Editing a nanobody against a Deinococcus SCP domain-containing protein

Target, an SCP domain-containing protein from Deinococcus: MTRIPTSPRLLGSLLLTCTLLLTACGGGGTPAPHQQDDQGAGPAPTAAEARMLQAVNAARATARQCQGKDFAAAPALAWNGLLGKAARAHAQDMAAHNYFDHVSPDGKTLKNRAEAAGYTDWKRLGENIAAGYSDTEIAEAMAGWLASKTGHCEALMDPAYKEVGFGYAPATGGQYSAYWVQDFGSR

Starting nanobody, numbered sequentially rather than by an antibody scheme: QVQLVESGGGLVQAGGTLKLSCAASGSISNIYDMAWYRQAPGKQRELVASITSGGTTKYADSVKGRFTISKDNAENTLYLRMNSLKPEDTAVYYCKADWSTRNSVEQYWGQGTQVTVSS

A model of the two together, with the target as the first chain:
């Protein structure tokens, strides 16, 4: 999905601050399975990647149509740092080599990148890519994927995925100013 | 959607030959890569041989020169011809297919077929 150039618009910002109170509650119980193991694999998300995770999970929380096909609300995806490593590598490669494709010029695929990052024993992988959206334009990138006619909305809403990683890379001197990658997985 | 069914396993004396088959059924227009894996008791599952949709093959070092992978596109059947079998080849053999679109891939596995090589 590529960004179509649009006219510049002047905007005003209204900032609302909300104070969040955190309460600690002590209690004994059985350990939660797997959550710590998954969170310990690979790098933590950047701030932009965490905002992308929030946007993806907000979209998944509501039933919607993708190209006239109904999709139920889907469970929230968990961050996976190995998928994040794969997604970052692809975004950086597209930026460095000025191309926009799921397959790199040297023939590497989503499968190759996920496995090279250490995300193995997967059952299903999926990928969305976008070009021309900065890390402050996550809502715009999401709107483009959701409106897409080429499988992006379907990937976002697919209940088979359990985890995700993202990559963002700004670019200079090429056709696009920035690249986003979303890599979805299940094991 | 896609089902993989292995056959052709069994008991064979060392030095013998077996031919494994893996029949794929369902929507097959998107199968790109297929492979044989094996798992011996107490060991991790390992790649034995793979074949791409374009016919490029790869083999584990332990089976090179003895095993041959092939695919019949008309019948959607993957084969493994195993010659000069050794007791170390004893394992459950699994068929795998990667089912790909432009932006996704899903792996399908068969249930496995037992190969037992007696000394």
């Amino acid at each position: 999905m590529t960004r179509i150039p649009t006219s510049p618009r002047l905007l005003g910002s209204l900032l609302l601050t909300c104070t969040l109170l955190l309460t600690a509650c002590g209690g004994g119980g059985t350990p939660a399975p797997h959550q710590q193991d998954d969170q310990g694999a690979g790098p933590a998300p950047t701030a932009a990647e965490a905002r992308m995770l929030q946007a993806v999970n907000a979209a998944r929380a509501t039933a919607r149509q993708c190209q006239g096909k109904d999709f139920a609300a889907a469970p929230a995806l968990a961050w996976n740092g190995l998928l994040g490593k794969a997604a970052r590598a692809h975004a950086q490669d597209m930026a460095a080599h000025n191309y926009f494709d799921h397959v790199s010029p040297d023939g590497k695929t989503l499968k190759n990148r996920a496995e090279a990052a250490g995300y193995t024993d997967w059952k299903r992988l999926g990928e969305n890519i976008a070009a021309g959206y900065s890390d402050t334009e996550i809502a715009e990138a999401m709107a483009g994927w959701l409106a897409s006619k080429t499988g992006h909305c379907e990937a976002l809403m697919d209940p088979a995925y359990k985890e995700v990683g993202f990559g963002y890379a700004p670019a200079t001197g090429g056709q696009y100013s920035a690249y986003w990658v979303q890599d979805f997985g299940s094991r | 959607q896609v089902q993989l069914v292995e056959s052709g396993g069994g008991l064979v004396q060392a030095g013998g030959t077996l031919k494994l088959s893996c029949a794929a059924s369902g929507s097959i227009s998107n199968i790109y890569d297929m492979a044989w894996y094996r798992q011996a008791p107490g060991k991790q599952r390992e790649l034995v041989a793979s074949i791409t949709s374009g016919g490029t093959t790869k083999y584990a070092d332990s089976v090179k020169g003895r095993f041959t992978i092939s695919k019949d596109n008309a019948e959607n059947t993957l084969y493994l011809r195993m010659n000069s079998l050794k007791p170390e080849d004893t394992a459950v053999y699994y068929c795998k297919a990667d089912w790909s679109t432009r932006n996704s891939v899903e792996q399908y596995w068969g249930q496995g077929t037992q190969v037992t090589v007696s000394s």

Every structure and every effect on binding described here was predicted by computation, and none was measured.

Step 1 made R102K/S104H in the binder's CDR3. R102 had formed a salt bridge with target D101, while S104 had only grazed target L125, G126 and Y161. Following these edits, the binder was predicted to bind more weakly. K102 kept the salt bridge and lay against target H102. H104 rested on target R124 and hydrogen-bonded to Y161 and the L125 backbone. However, the pose shifted and binder V105 lost its side-chain contact with target L125, which may have outweighed the gains. The starting design remained the incumbent.

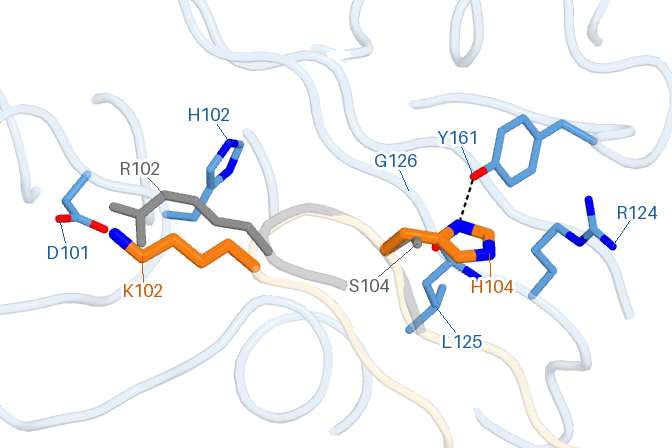
R102K/S104H near target D101, H102, R124, L125 and Y161, with old side chains in gray, new ones in orange and target residues in blue. Each close-up shows one of several predicted models, with close polar atoms joined by dashes; the text goes by what most predictions agree on, which may be fewer bonds.

Step 2 made R102G/N103G. Beside R102 and its bridge to target D101, binder N103 had leaned on target H102 and hydrogen-bonded to the E127 backbone through both its main chain and its side chain. With these edits, the predicted hold on the target loosened greatly, and no reliable pose emerged. Adjacent glycines remove side-chain contacts and make a loop more flexible, and either effect could have been responsible. The pair was dropped.

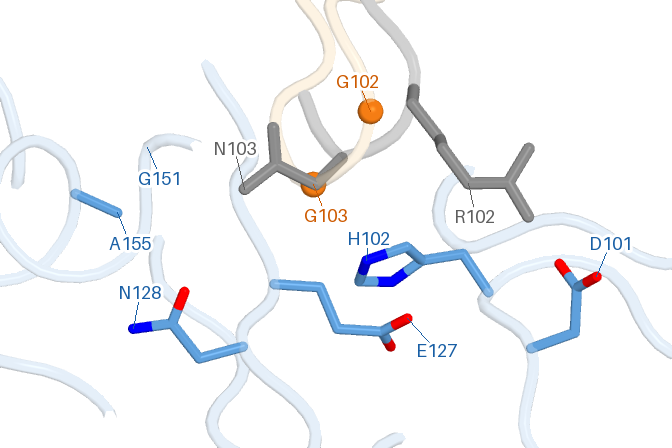
R102G/N103G with target D101, H102 and E127.

Step 3 made R102Y/Q107E, again replacing the partner of target D101. Binder Q107 had sat against target W122 and shared a backbone hydrogen bond with K123. This variant fell far short of the incumbent in predicted binding, could not be placed with confidence and was discarded. Tyrosine cannot form a salt bridge, and glutamate would have brought negative charge near target E115, so both edits were suspect.

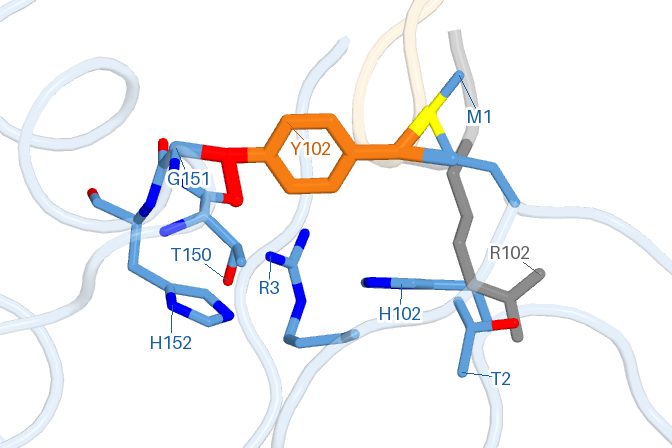
R102Y with target H102, T150, G151 and H152.

Step 4 made R102M/V105L. R102 had supplied the charge facing target D101, and binder V105 had nestled against target W122 and L125, with a backbone hydrogen bond to the latter. All told, the variant was predicted to bind much more weakly, and its position was uncertain. Methionine kept length but not charge, while leucine may have been too bulky for the valine's site. Neither edit was kept.

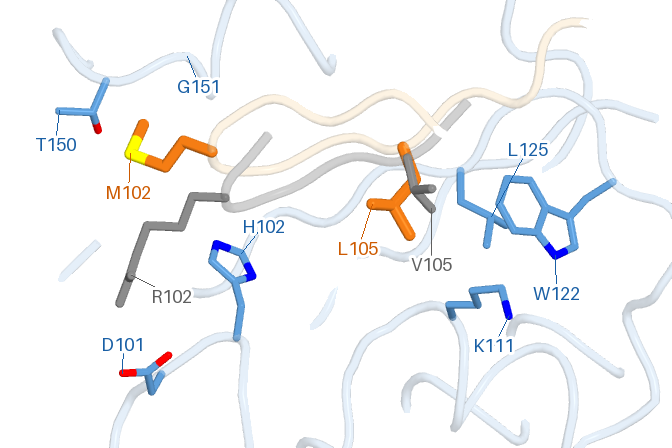
R102M/V105L with target D101, H102, W122 and L125.

Step 5 made S104D/Q107N, changing the binder serine that skimmed target L125, G126 and Y161 and the glutamine that met W122 and K123. The pair sharply weakened predicted binding, leaving no dependable model of the complex. Asparagine may have been too short to cover target W122, and aspartate tends to suit an extended, strand-like backbone poorly. The incumbent stood.

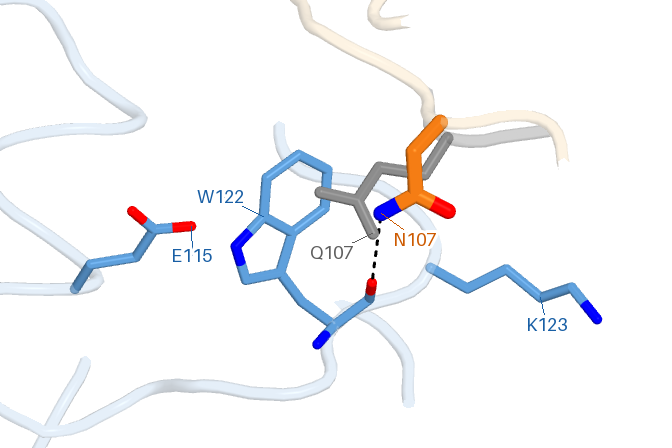
Q107N with target E115, W122 and K123.

Step 6 made V105E/Q107E. Both original residues had touched target W122, and they had paired with the backbone of target L125 and K123, respectively. Following these edits, the binder was expected to bind far more weakly, and its docking was unresolved. Placing carboxylates against a largely nonpolar patch was probably costly, even with target K111 nearby. The variant was set aside.

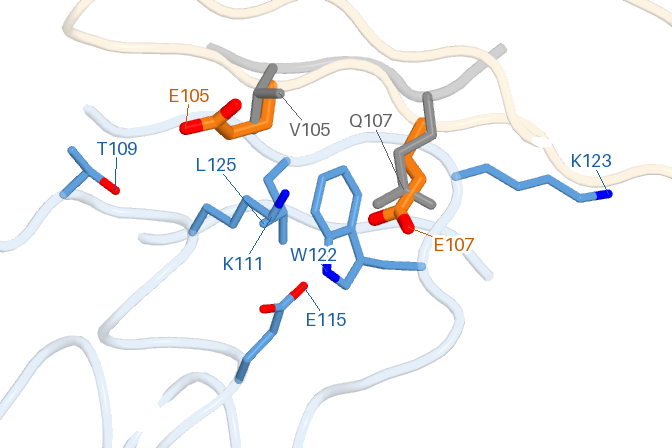
V105E/Q107E with target K111, E115, W122, K123 and L125.

Step 7 made D98Q/S104Q. Binder D98 had formed a salt bridge with target K111 in a helix, whereas S104 had made only glancing contact around target G126. With these edits, the modelled hold was about unchanged. Q98 hardly reached K111, and Q104 hydrogen-bonded to target Y161. In a shifted pose, binder R102 gained contact with target V103, and Q107 gained a hydrogen bond to the target W122 backbone. The D98 bridge thus seemed dispensable here, although the new contacts may have masked its loss. The incumbent was retained.

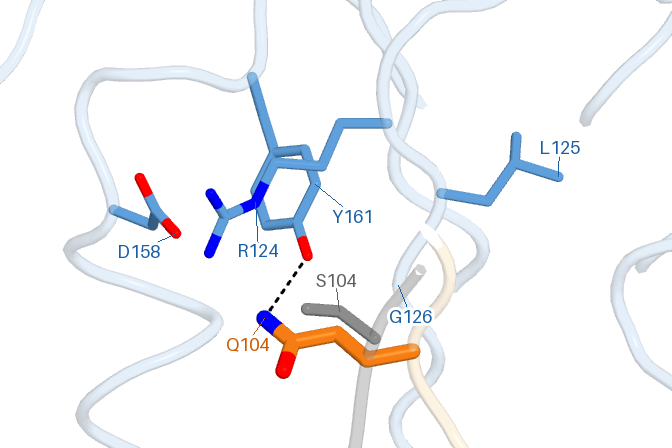
S104Q with target R124, L125, G126 and Y161, the old binder laid onto the new pose.

Step 8 made D98I/V105P, replacing the binder aspartate paired with target K111 and the valine lying on W122 and L125. This variant badly underperformed the incumbent in predicted binding and yielded no trustworthy pose, so it was dropped. Proline lacks the backbone NH used in strand pairing and could have disrupted the link to target L125. Since step 7 had tolerated loss of the D98 charge, proline was the likelier cause, though isoleucine was not cleared.

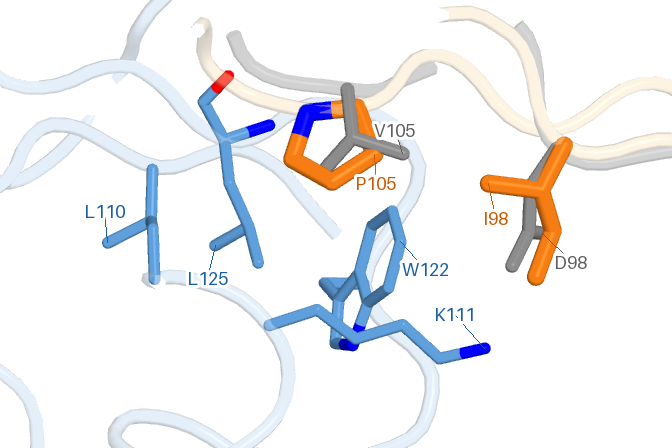
D98I/V105P with target L110, K111, W122 and L125, the variant laid onto the earlier design's pose.

Step 9 made S104F/Q107K. Binder S104 had brushed target L125, G126 and Y161, and Q107 had contacted W122 and the K123 backbone. Overall, the variant was predicted to bind more strongly, and it became the incumbent. F104 lay against target R124, while K107 kept the glutamine's contacts and added a hydrogen bond to the W122 backbone. The pose shifted, bringing binder R102 onto target V103 and costing N103 its side-chain hydrogen bond to E127. An aromatic ring suits the flat face of arginine, and lysine offers a long stem for tryptophan, so either edit could have helped.

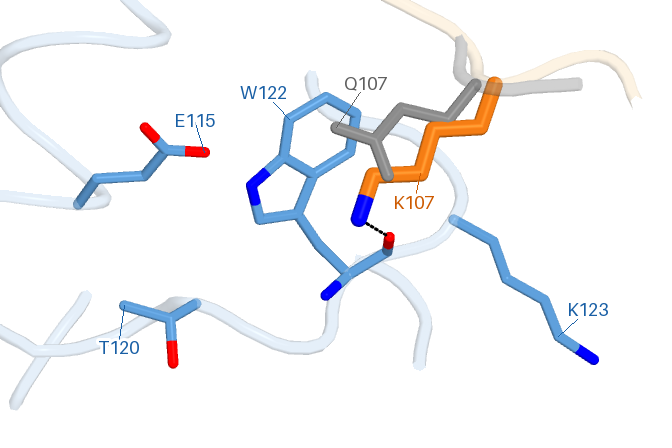
Q107K with target E115, T120, W122 and K123.

Step 10 made F104L/E106D. Both binder residues had engaged target R124, F104 through its ring and E106 through a salt bridge. The edits greatly weakened computed binding, and no pose was well supported. Although both looked conservative, leucine lacks a flat aromatic face and aspartate has less reach, so together they may have released R124. The incumbent was unchanged.

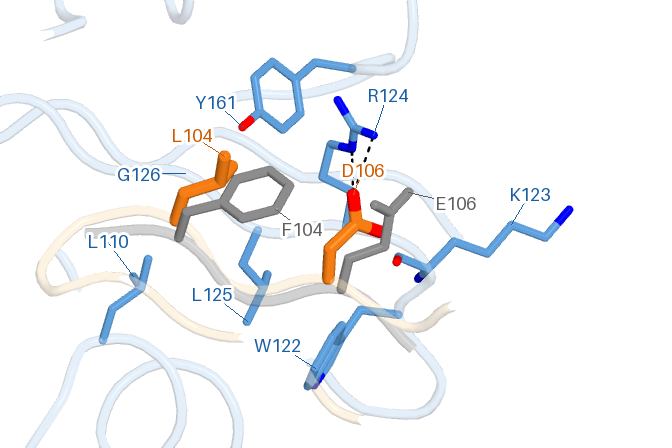
F104L/E106D with target K123, R124, L125 and Y161.

Step 11 made V105S/K107S. Binder V105 and K107 had both pressed on target W122 while bonding to the backbone of the adjoining strand. Following these edits, predicted binding was much weaker, with no settled placement. Serine could in principle keep the main-chain bonds, but small polar residues at both sites probably left W122 poorly covered. The pair was not carried forward.

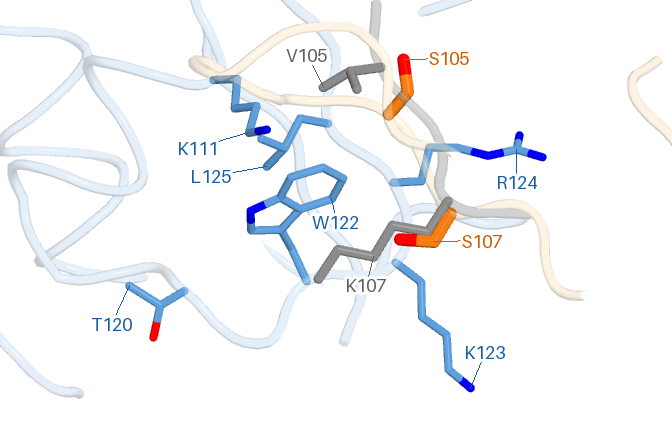
V105S/K107S with target W122, K123 and L125, the variant laid onto the earlier design's pose.

Step 12 made N103R/K107R. Binder N103 had touched target H102 and paired with the E127 backbone, and K107 had engaged W122 and K123. With these edits, the predicted hold tightened, making this variant the incumbent. R103 kept the asparagine's contacts, reached target G151 and hydrogen-bonded to the T150 backbone. R107 lay along target W122 and K123, retained the K123 backbone bond and formed a salt bridge with E115. That bridge plausibly helped outweigh the like charge of nearby target K111 and the loss of binder V105's side-chain contact with L125, but neither arginine was tested alone.

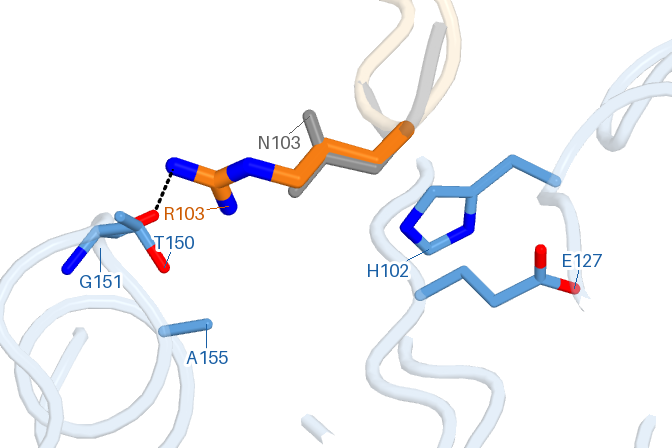
N103R with target H102, E127, T150 and G151.

Step 13 made R102T/E106R. Binder R102 had bridged to target D101 and touched V103, while E106 had bridged to target R124. This variant trailed the incumbent by a wide margin in predicted binding, lacked a credible pose and was discarded. Threonine could not replace the charge facing D101, and R106 would have turned attraction to R124 into repulsion.

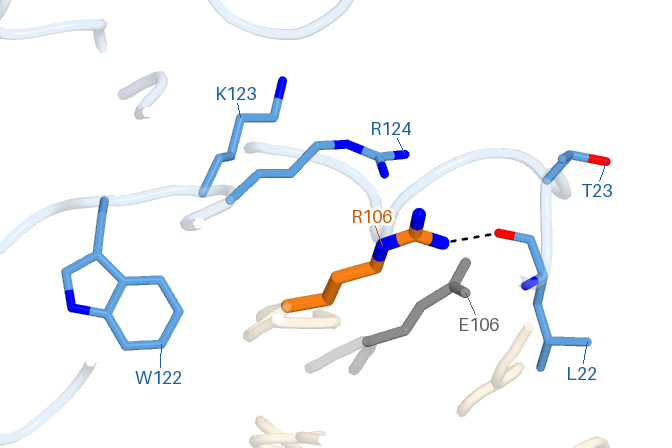
E106R with target W122, K123 and R124.

Step 14 made R103K/V105A. Binder R103 had contacted target H102, E127, T150 and G151, and V105 had touched W122 and the L125 backbone. On balance, the variant was predicted to bind no differently, and the incumbent stayed. K103 lost only the G151 contact, while A105 fitted against both W122 and L125 and kept the backbone bond. As the pose shifted, binder R107 gained a hydrogen bond to the target T120 backbone, K96 moved away from target K111, and D98 approached the like charge of target E115. A smaller nonpolar residue apparently sufficed at position 105.

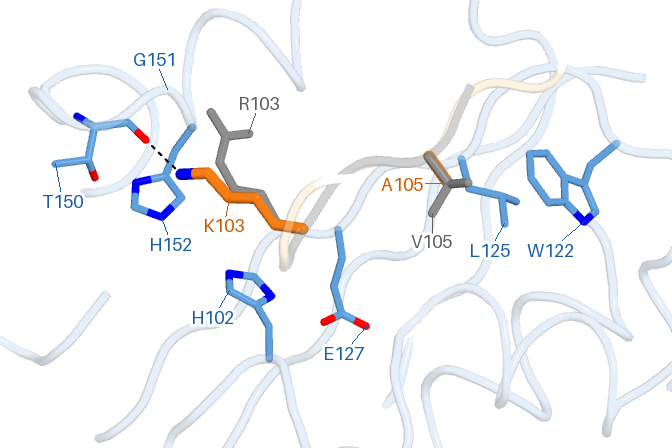
R103K/V105A with target H102, W122, L125, E127 and T150.

Step 15 made Y32S/R103S. Binder Y32, in CDR1, had made no lasting contact with the target, while R103 had spanned target H102, E127, T150 and G151. The pair strengthened predicted binding and gave a new incumbent. S32 also stayed off the target. S103 kept the H102 contact and the E127 backbone bond but gave up T150 and G151, suggesting that the long reach was unnecessary. The contacts did not explain the gain, which could have come from either edit.

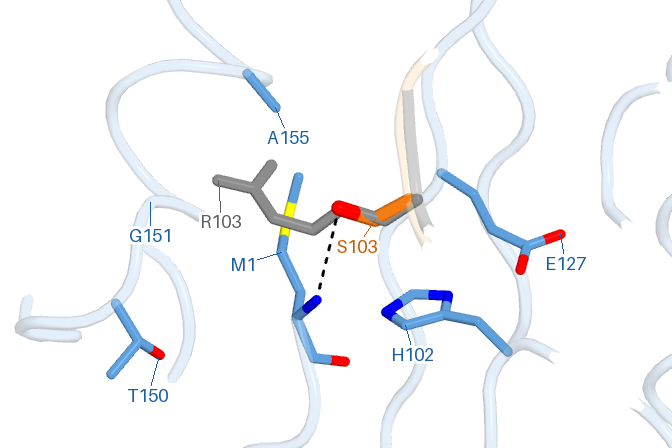
R103S with target H102, E127, T150 and G151.

The design from step 15 was the overall best, carrying Y32S/N103S/S104F/Q107R relative to the start. It was predicted to bind far more strongly than the starting nanobody, with a confidently modelled interface.

Final sequence: QVQLVESGGGLVQAGGTLKLSCAASGSISNISDMAWYRQAPGKQRELVASITSGGTTKYADSVKGRFTISKDNAENTLYLRMNSLKPEDTAVYYCKADWSTRSFVERYWGQGTQVTVSS

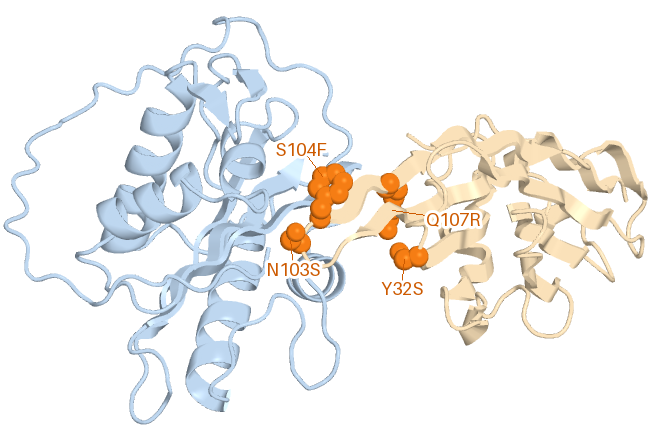
The whole final complex, with the target in pale blue, the binder in pale orange and side chains that differ from the start as orange spheres.

The predictions favored a CDR3 running along the target's K123 to E127 strand, with backbone hydrogen bonds from binder positions 103, 105 and 107. Because edits always came in pairs, the side-chain preferences were inferences. Binder position 102 favored arginine facing target D101 and V103, and position 106 favored glutamate facing target R124, with phenylalanine at 104 resting on that same arginine. Position 105 suited a small nonpolar residue, valine or alanine, against target W122. Position 107 favored a long positive side chain, with arginine both covering W122 and reaching target E115. Position 103 accepted varied side chains that preserved the target H102 contact and E127 backbone bond. Binder D33 and D98 paired with target K111 in the final model, though D98 appeared replaceable by glutamine.

The predictions disfavored variants with an uncharged residue at binder position 102, glycines at 102 and 103, a shortened or reversed charge at 106, a larger, polar or proline residue at 105, or an acidic or short residue at 107.